# A nanobody against the molybdopterin synthase subunit MoaD

The target is the molybdopterin synthase subunit MoaD from Methanothrix.

Target sequence: MRVVVRSFARFREVVGEEAAFDLPEGSTLADLLEEVASAHPGLERVLSELEGAGGIGVTVLLNRRGADPSDLRRTVLEEGDEVAILPPFSGG

Starting nanobody, numbered sequentially along the chain: EVQLVESGGGLVQAGGSLRLSCVASGITGDLEVVAWYRQPPGNERDWVATIFDDVELYADSVKGRFTVSRDNAKNTLYLQMNSLEPEDTATYYCWDGDYYIWGQGTLVTVSS

Co-folded model of the target and the binder:
């Protein structure tokens, strides 16, 4: 299945404005984020600079809706899903 | 050097409206991810709204009353605040996720 990742701000410099990823059927949002990090080693550096210690320091939207960090491994992706990677801000 | 300057704050009666502006200077392109925060007196700073691309996100407490927008030709972010309540009293800050900078803030006071 194919999903599209859009990246903004500092993440755009590393991942690119828009990139498509081919994933196995049944892949999760966590699987996608691992693939993005693997394909773009500079992402860890940007996350470390923003967070000071590394880890998940981004805001992730799935089809323009916020994704709960605790649900990344349970959020199954579908063909044509759009995932946005943004600077960390508190969402409502 | 990149700077954000807020304006448009003031004293308004409950039920009233205000429009805040945030002008960015010292940038060489468009700001991609920009947001409004507010800090009520004696409280922590709270997220209000974010705009990126054509997407607008709002805190639950302001949905339906506040509208975030921007004019990239003027490098300006706006916050239209309607149906204001005394609980909206705060210093409002513009924030930029491209450079991780804050404006100096503009005070909004909503009286009963």
């Amino acid at each position: 299945m194919r999903v599209v990742v859009r990246s903004f701000a500092r993440f755009r410099e590393v991942v690119g404005e828009e990139a498509a990823f081919d994933l196995p059927e049944g892949s999760t949002l966590a699987d996608l984020l691992e693939e993005v990090a693997s394909a773009h080693p500079g992402l860890e550096r940007v996350l470390s600079e923003l967070e000071g210690a590394g880890g998940i320091g981004v805001t992730v939207l799935l089809n323009r809706r916020g994704a709960d960090p605790s649900d990344l491994r349970r959020t199954v992706l579908e063909e044509g899903d759009e995932v946005a990677i943004l600077p960390p801000f508190s969402g409502g | 050097e990149v700077q954000l300057v807020e304006s448009g704050g003031g004293l308004v009666q409950a039920g009233g409206s205000l429009r805040l502006s945030c002008v960015a200077s010292g940038i060489t392109g468009d700001l991609e991810v920009v947001a409004w925060y507010r800090q009520p007196p004696g409280n922590e700073r709270d997220w209000v709204a974010t705009i990126f691309d054509d997407v607008e996100l709002y805190a639950d407490s302001v949905k339906g009353r506040f509208t975030v927008s921007r004019d990239n030709a003027k490098n300006t972010l706006y916050l239209q605040m309607n149906s204001l309540e005394p609980e909206d009293t705060a210093t409002y800050y513009c924030w930029d996720g491209d450079y991780y900078i804050w404006g100096q803030g503009t005070l909004v006071t909503v009286s009963s």

Every structure and every effect on binding described here is predicted by computation, not measured.

## CDR3 and the target's Pro87 and Phe89

The first variant carries p.Gly97Phe in CDR3 and scores above the starting design. Gly97 only grazes the target's Ala9 and Pro87, whereas the phenyl ring rests against Pro87 and Phe89, probably covering nonpolar surface that glycine leaves open. Elsewhere, binder Tyr37 gains a hydrogen bond to the backbone of target Phe89, and binder Asp98 a salt bridge with target Arg12, while some packing by binder Glu32, Val33 and Trp47 is lost. This variant becomes the working design.

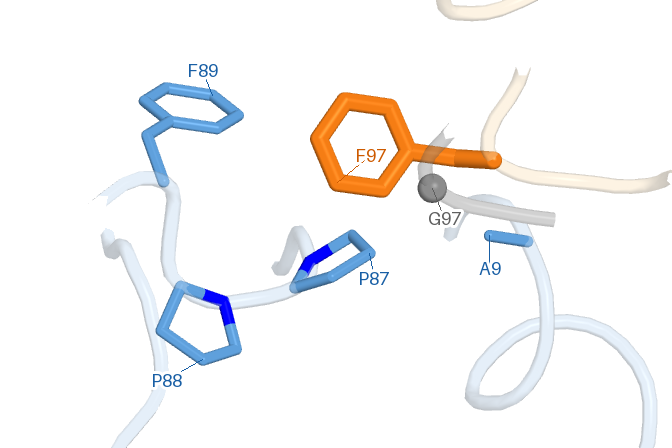
The substitution p.Gly97Phe beside target Ala9, Pro87, Pro88 and Phe89, with the old side chain gray, the new one orange and the target's residues blue. In every panel, a dashed line is a polar contact in that particular model; a bond that most other predictions lack is treated as absent in the text.

Combining p.Leu57Phe, p.Phe97Ala, p.Tyr99Arg and p.Tyr100Glu gives a variant that scores far below the working design. No reliable placement on the target emerges, so only the old contacts can be read. Binder Leu57 lies against target Leu61 and Phe89, Phe97 covers Pro87 and Phe89, and Tyr100 hydrogen-bonds to Arg10; Tyr99 has no lasting contact. Disturbing both residues beside Phe89 may be costly, but no substitution can be singled out.

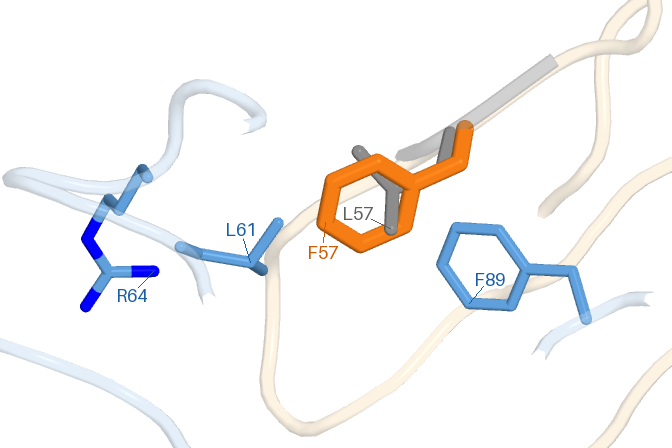
The substitution p.Leu57Phe with target Leu61, Arg64 and Phe89.

## CDR2 and the target's Phe8, Leu61 and Arg64

With p.Asp54Tyr, p.Val55Ala, p.Phe97Trp and p.Tyr100Gln, the next variant also scores far below the working design. Its binding geometry is unresolved. The substitutions remove the charge that pairs binder Asp54 with target Arg64, shorten the valine touching that arginine, enlarge the ring at 97 and replace the tyrosine beside target Arg10. Any of these could contribute.

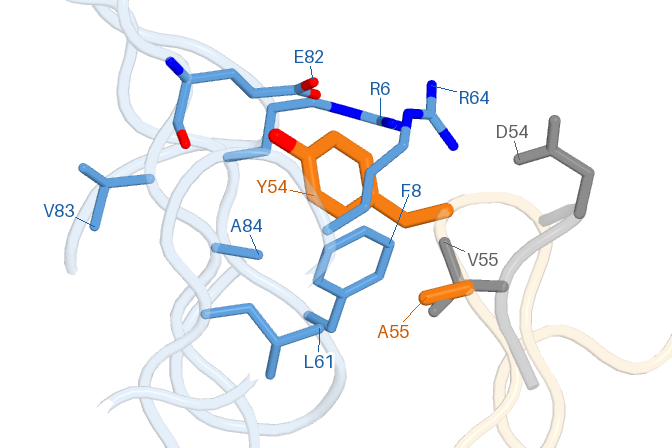
The substitutions p.Asp54Tyr and p.Val55Ala laid onto the earlier design's pose, near target Arg6, Phe8, Leu61 and Arg64.

On its own, p.Phe52Val scores about level with the working design. Binder Phe52 touches the target's Phe8, Leu61 and Leu86, and valine keeps Phe8 and Leu86 while giving up Leu61. Binder Glu32 also comes close to the like-charged target Glu17. A small hydrophobic side chain apparently suffices at 52, but with nothing gained, Phe52 stays.

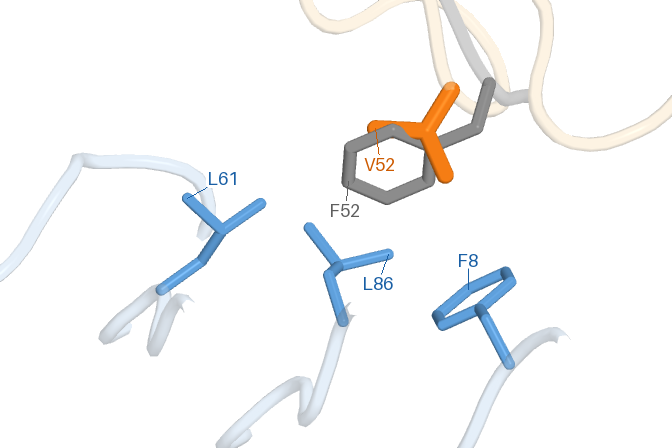
The substitution p.Phe52Val with target Phe8, Leu61 and Leu86.

## CDR1, CDR3 and the target's Phe8 to Arg12

The pair p.Leu31Ile and p.Tyr100Glu scores above the working design. Binder residue 31 has no steady contact with the target as either leucine or isoleucine. Tyr100 packs against target Arg10 and hydrogen-bonds to it, while Glu100 hardly reaches it. A negative charge near an arginine could help at a distance, but the contacts do not explain the gain, and neither substitution can take the credit alone. Both join Phe97 in the working design.

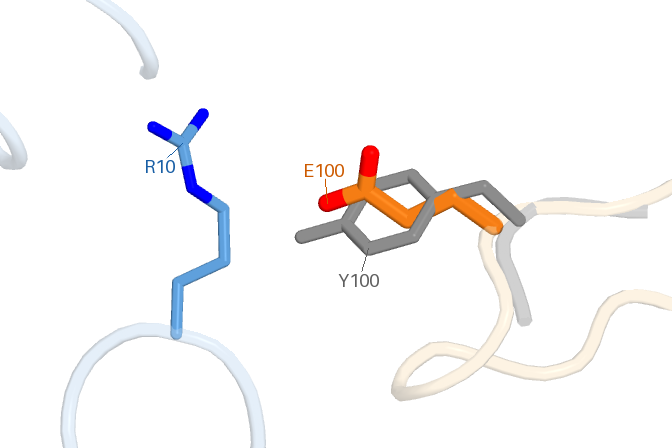
The substitution p.Tyr100Glu with target Arg10.

A variant with p.Val33Phe and p.Asp54Tyr scores below this new working design. Binder Val33 touches target Phe8 and Leu86, and phenylalanine extends that to Ala9, Pro87 and Phe89. Tyr54 trades the salt bridge with target Arg64 for a hydrogen bond and packing. Binder Glu100 gains a salt bridge with Arg10, but Glu32 loses its own with Arg12. The larger ring at 33 may displace its neighbor, though the two substitutions are not separated. More contact does not guarantee a better prediction.

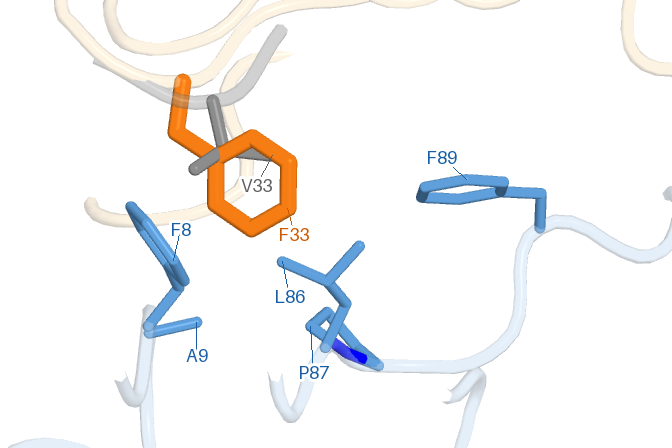
The substitution p.Val33Phe with target Phe8, Ala9, Leu86, Pro87 and Phe89.

Together, p.Val33Ile, p.Thr50Ser, p.Phe52Tyr and p.Leu57Met score far below the working design. Binder Ile33 reaches target Pro87 and Phe89 but leaves Phe8, and Met57 keeps Phe89 but loses Leu61. Ser50 and Tyr52 retain their predecessors' partners, although the tyrosine brings a hydroxyl toward a nonpolar patch. New salt bridges, from binder Asp53 to target Arg64 and from Glu100 to Arg10, do not compensate. Several conservative changes on one hydrophobic face may add up to a poor fit.

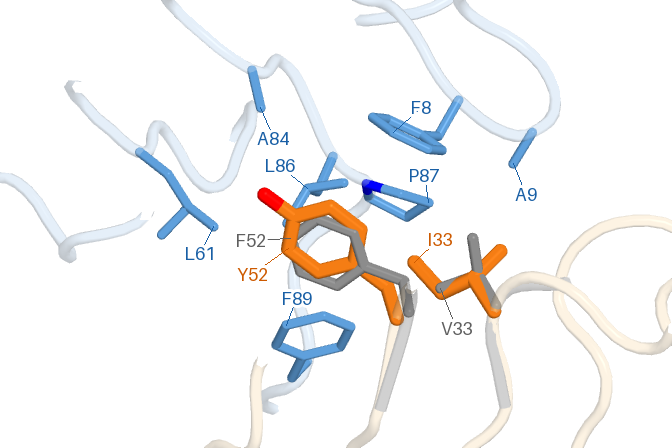
The substitutions p.Phe52Tyr and p.Val33Ile among target Phe8, Leu61, Leu86, Pro87 and Phe89.

The set p.Glu32Gln, p.Val33Phe, p.Asp54Glu and p.Trp95Ile likewise scores far below the working design. No trustworthy complex is predicted. Glutamine cannot preserve the salt bridge from binder Glu32 to target Arg12, position 33 again grows bulky, and the acid facing target Arg64 lengthens. Trp95 has no steady target contact in the working design, but it might support the nanobody's own structure. The cause remains open.

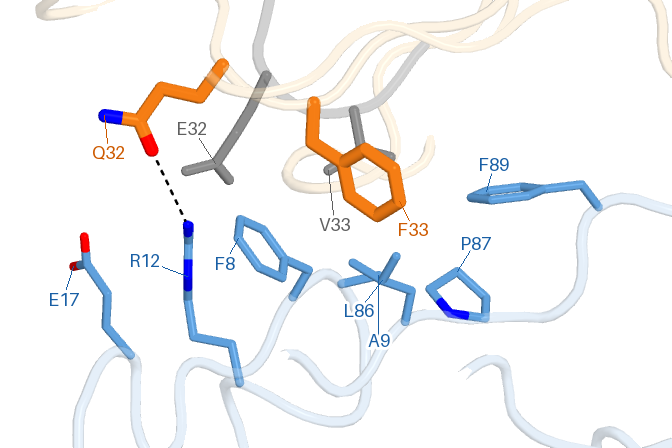
The substitutions p.Val33Phe and p.Glu32Gln near target Phe8, Arg12, Glu17, Leu86 and Phe89.

## The loop residues facing Arg6, Arg10, Arg64 and Phe89

Introducing p.Asp53Asn and p.Asp54Leu yields a variant that scores below the working design. The binder's two aspartates form salt bridges with target Arg6 and Arg64, respectively, and both bridges disappear. Asn53 leans on target Phe8 instead, as does binder Glu32, and Leu54 only brushes Arg64. Lost charge pairing is a plausible cause, though this variant cannot show which position matters more.

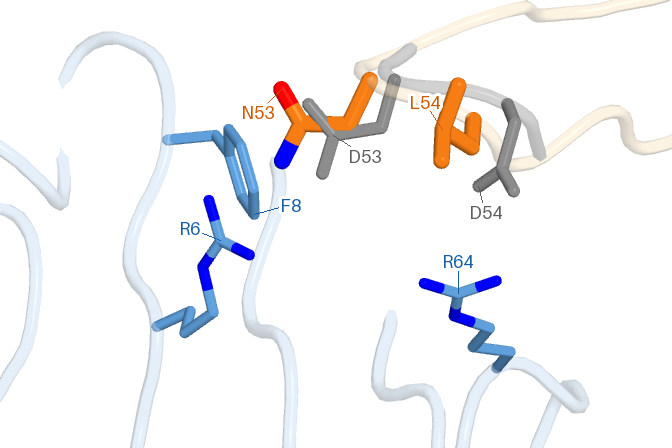
The substitutions p.Asp53Asn and p.Asp54Leu with target Arg6, Phe8 and Arg64.

The reversion p.Phe97Gly scores far below the working design. Without the ring that covers target Pro87 and Phe89, the nanobody finds no dependable position. Because this is a single substitution, it supports the lesson of the first variant. The starting design does dock with Gly97, however, so the ring may matter more once Ile31 and Glu100 are present.

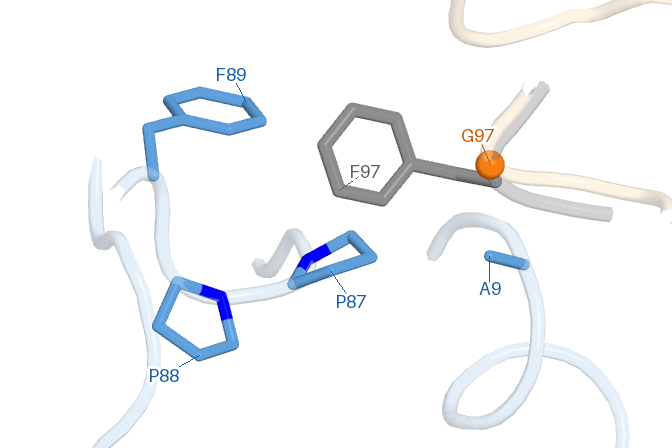
The substitution p.Phe97Gly with target Ala9, Pro87, Pro88 and Phe89.

Next comes p.Asp53Glu, which scores below the working design. The salt bridge with target Arg6 survives, the longer side chain adds packing against Phe8, and binder Glu100 pairs with target Arg10. These contacts do not account for the decline. One possibility is that aspartate already spans the gap to Arg6, so an extra methylene adds only flexibility or strain.

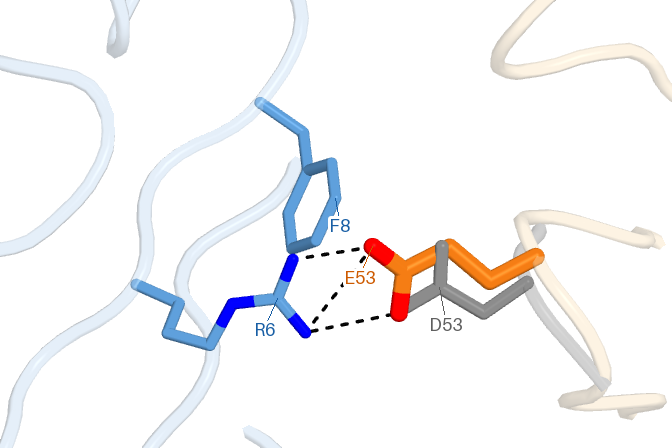
The substitution p.Asp53Glu with target Arg6 and Phe8.

The opposite exchange in CDR3, p.Glu100Asp, scores far below the working design. The charge is unchanged and binder Glu100 has only a fleeting contact with target Arg10, yet the prediction no longer settles on a complex. The contacts offer no explanation. Since both tyrosine and glutamate allow docking, side-chain length or an effect on loop shape may matter more than charge.

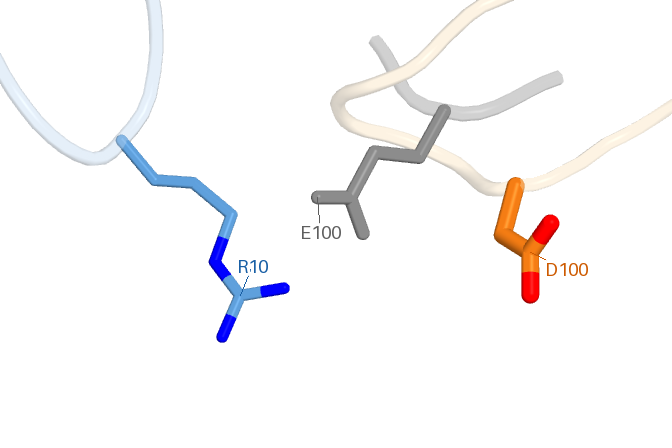
The substitution p.Glu100Asp with target Arg10.

Pairing p.Glu32Asn with p.Phe97Ile produces a variant that scores far below the working design. Its placement is too uncertain to show new contacts. Asparagine removes the charge that pairs binder residue 32 with target Arg12, and branched isoleucine may fit Pro87 and Phe89 less well than a flat ring does. Either change, or both, could be responsible.

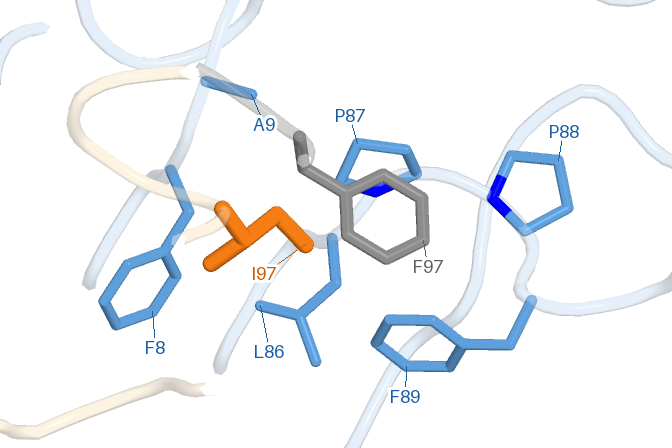
The substitution p.Phe97Ile near target Phe8, Leu86, Pro87 and Phe89.

Taken alone, p.Phe97Ala scores below the working design. Alanine only skims target Ala9 and Pro87 and does not reach Phe89. Binder Val33 and Trp95 pick up contact with Phe89, while Leu57 loses it. The neighbors seem to rearrange around the vacancy without fully replacing the ring. The penalty is milder than with glycine, perhaps because alanine leaves the loop less flexible.

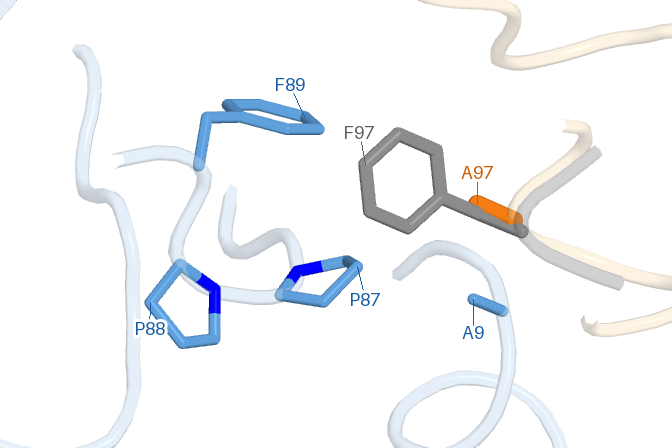
The substitution p.Phe97Ala with target Ala9, Pro87, Pro88 and Phe89.

A variant bearing p.Asp53Leu, p.Val55Thr, p.Phe97Ile and p.Glu100Ala scores far below the working design. It has no convincing docked arrangement. It gives up the acid paired with target Arg6, makes the residue against Arg64 more polar, replaces the ring on Pro87 and Phe89, and truncates the side chain near Arg10. Positions 53, 97 and 100 are each sensitive in single substitutions, so the harm may be shared.

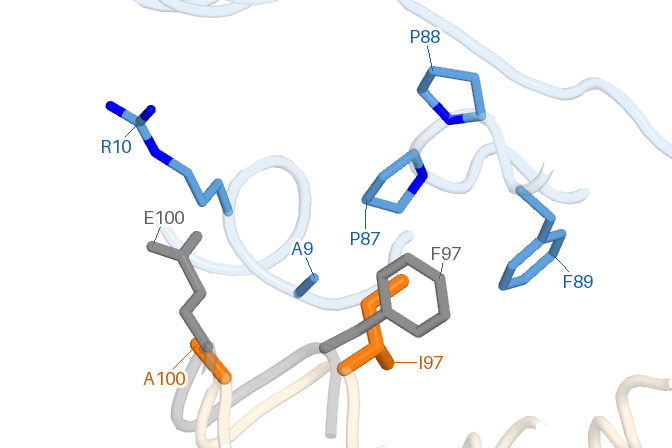
The substitutions p.Phe97Ile and p.Glu100Ala near target Arg10, Pro87 and Phe89.

The combination of p.Asp30Pro, p.Asp53Glu, p.Phe97Ala and p.Tyr99Arg scores below the working design. Binder positions 30 and 99 make no lasting target contact before or after. Glu53 bridges both target Arg6 and Arg64, but Ala97 again leaves Phe89. Among other shifts, binder Tyr37 stops packing against Phe89 while Val33 starts. The result agrees with the separate penalties for Glu53 and Ala97, and the added salt bridge does not rescue it.

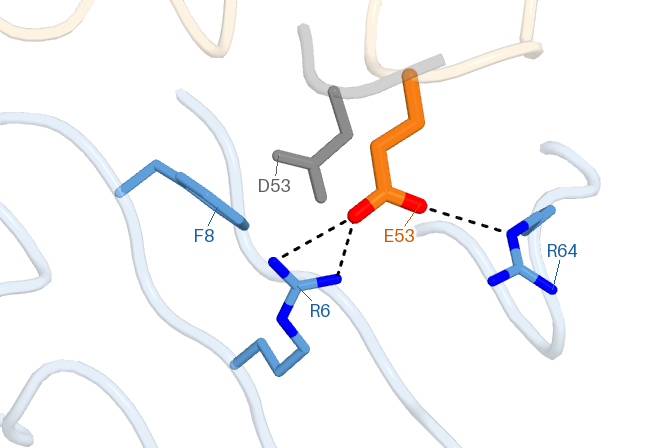
The substitution p.Asp53Glu with target Arg6, Phe8 and Arg64.

## The CDR2 edge at Arg64

The single substitution p.Asp54Asn scores much the same as the working design, which keeps Asp54. Asparagine resembles aspartate in shape but has no charge, and the salt bridge with target Arg64 dwindles to a glancing contact. That bridge therefore seems dispensable. In hindsight, the penalty for Asn53 with Leu54 more likely comes from losing the pairing with target Arg6, or from the leucine itself.

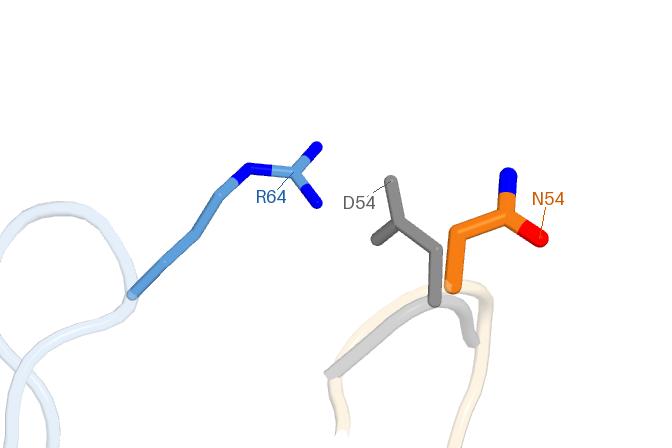
The substitution p.Asp54Asn with target Arg64.

With p.Gly29Asp, p.Phe52Val, p.Val55Asn and p.Glu56Gly, the variant scores above the working design. Binder Asn55 keeps the valine's packing against target Arg64 and adds a hydrogen bond to its backbone. Val52 again holds Phe8 and Leu86 without Leu61, and positions 29 and 56 have no steady target contact in either form. Binder Asp54 loses its bridge to Arg64, and Val33 its contact with Leu86. The new hydrogen bond is a plausible source of the gain, but it is not isolated, and the other changes could alter loop shape. All four substitutions are kept.

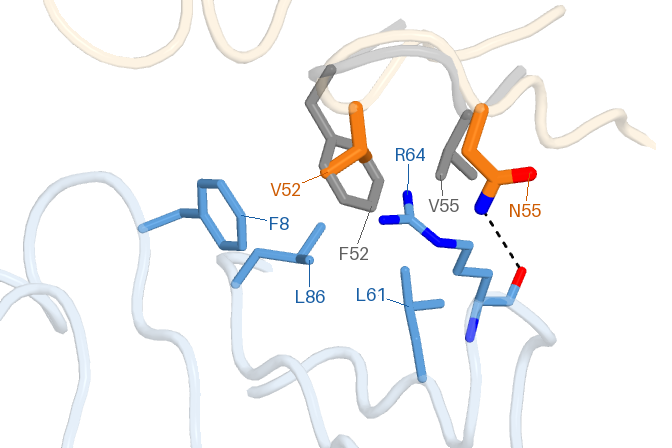
The substitutions p.Phe52Val and p.Val55Asn with target Phe8, Leu61, Arg64 and Leu86.

## The whole interface

That last variant is the best overall and scores far above the starting design, with moderate confidence in its predicted interface. It carries p.Gly29Asp, p.Leu31Ile, p.Phe52Val, p.Val55Asn, p.Glu56Gly, p.Gly97Phe and p.Tyr100Glu.

Final sequence: EVQLVESGGGLVQAGGSLRLSCVASGITDDIEVVAWYRQPPGNERDWVATIVDDNGLYADSVKGRFTVSRDNAKNTLYLQMNSLEPEDTATYYCWDFDYEIWGQGTLVTVSS

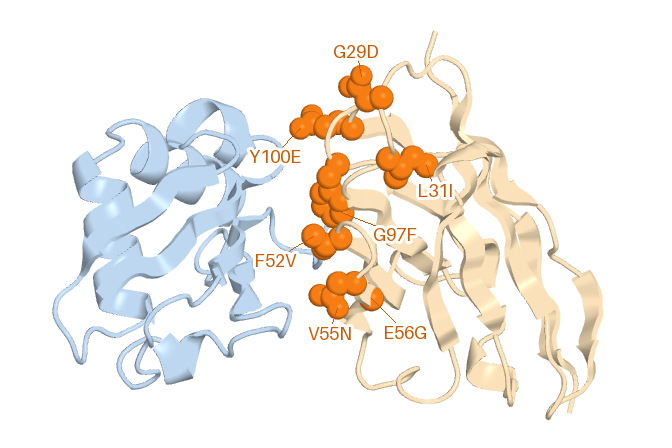
The whole final complex, with the target pale blue, the binder pale orange and the side chains that differ from the start as orange spheres.

The predictions favor a binder that covers the target's nonpolar surface at Phe8, Leu61, Leu86, Pro87 and Phe89. The clearest preference is for phenylalanine at binder position 97, against Pro87 and Phe89. Binder Tyr37, Trp47, Thr50 and Leu57 also surround Phe89, with Tyr37 hydrogen-bonding to its backbone. Beside target Phe8, the favored designs keep valine at 33 and accept either valine or phenylalanine at 52.

Around that surface, the predictions favor aspartate at binder position 53 for target Arg6, and glutamate over aspartate at 100, near Arg10. The best design also pairs binder Glu32 and Asp98 with target Arg12, though neither is tested alone. Target Arg64 appears not to need a salt bridge, and the best design meets its backbone with Asn55.

The predictions argue against shrinking residue 97, lengthening Asp53 or shortening Glu100. More tentatively, they disfavor enlarging Val33, neutralizing Glu32 or reshaping several hydrophobic contacts at once. Extra contacts and salt bridges also appear in variants that score below the working design, so they are not enough to predict tighter binding.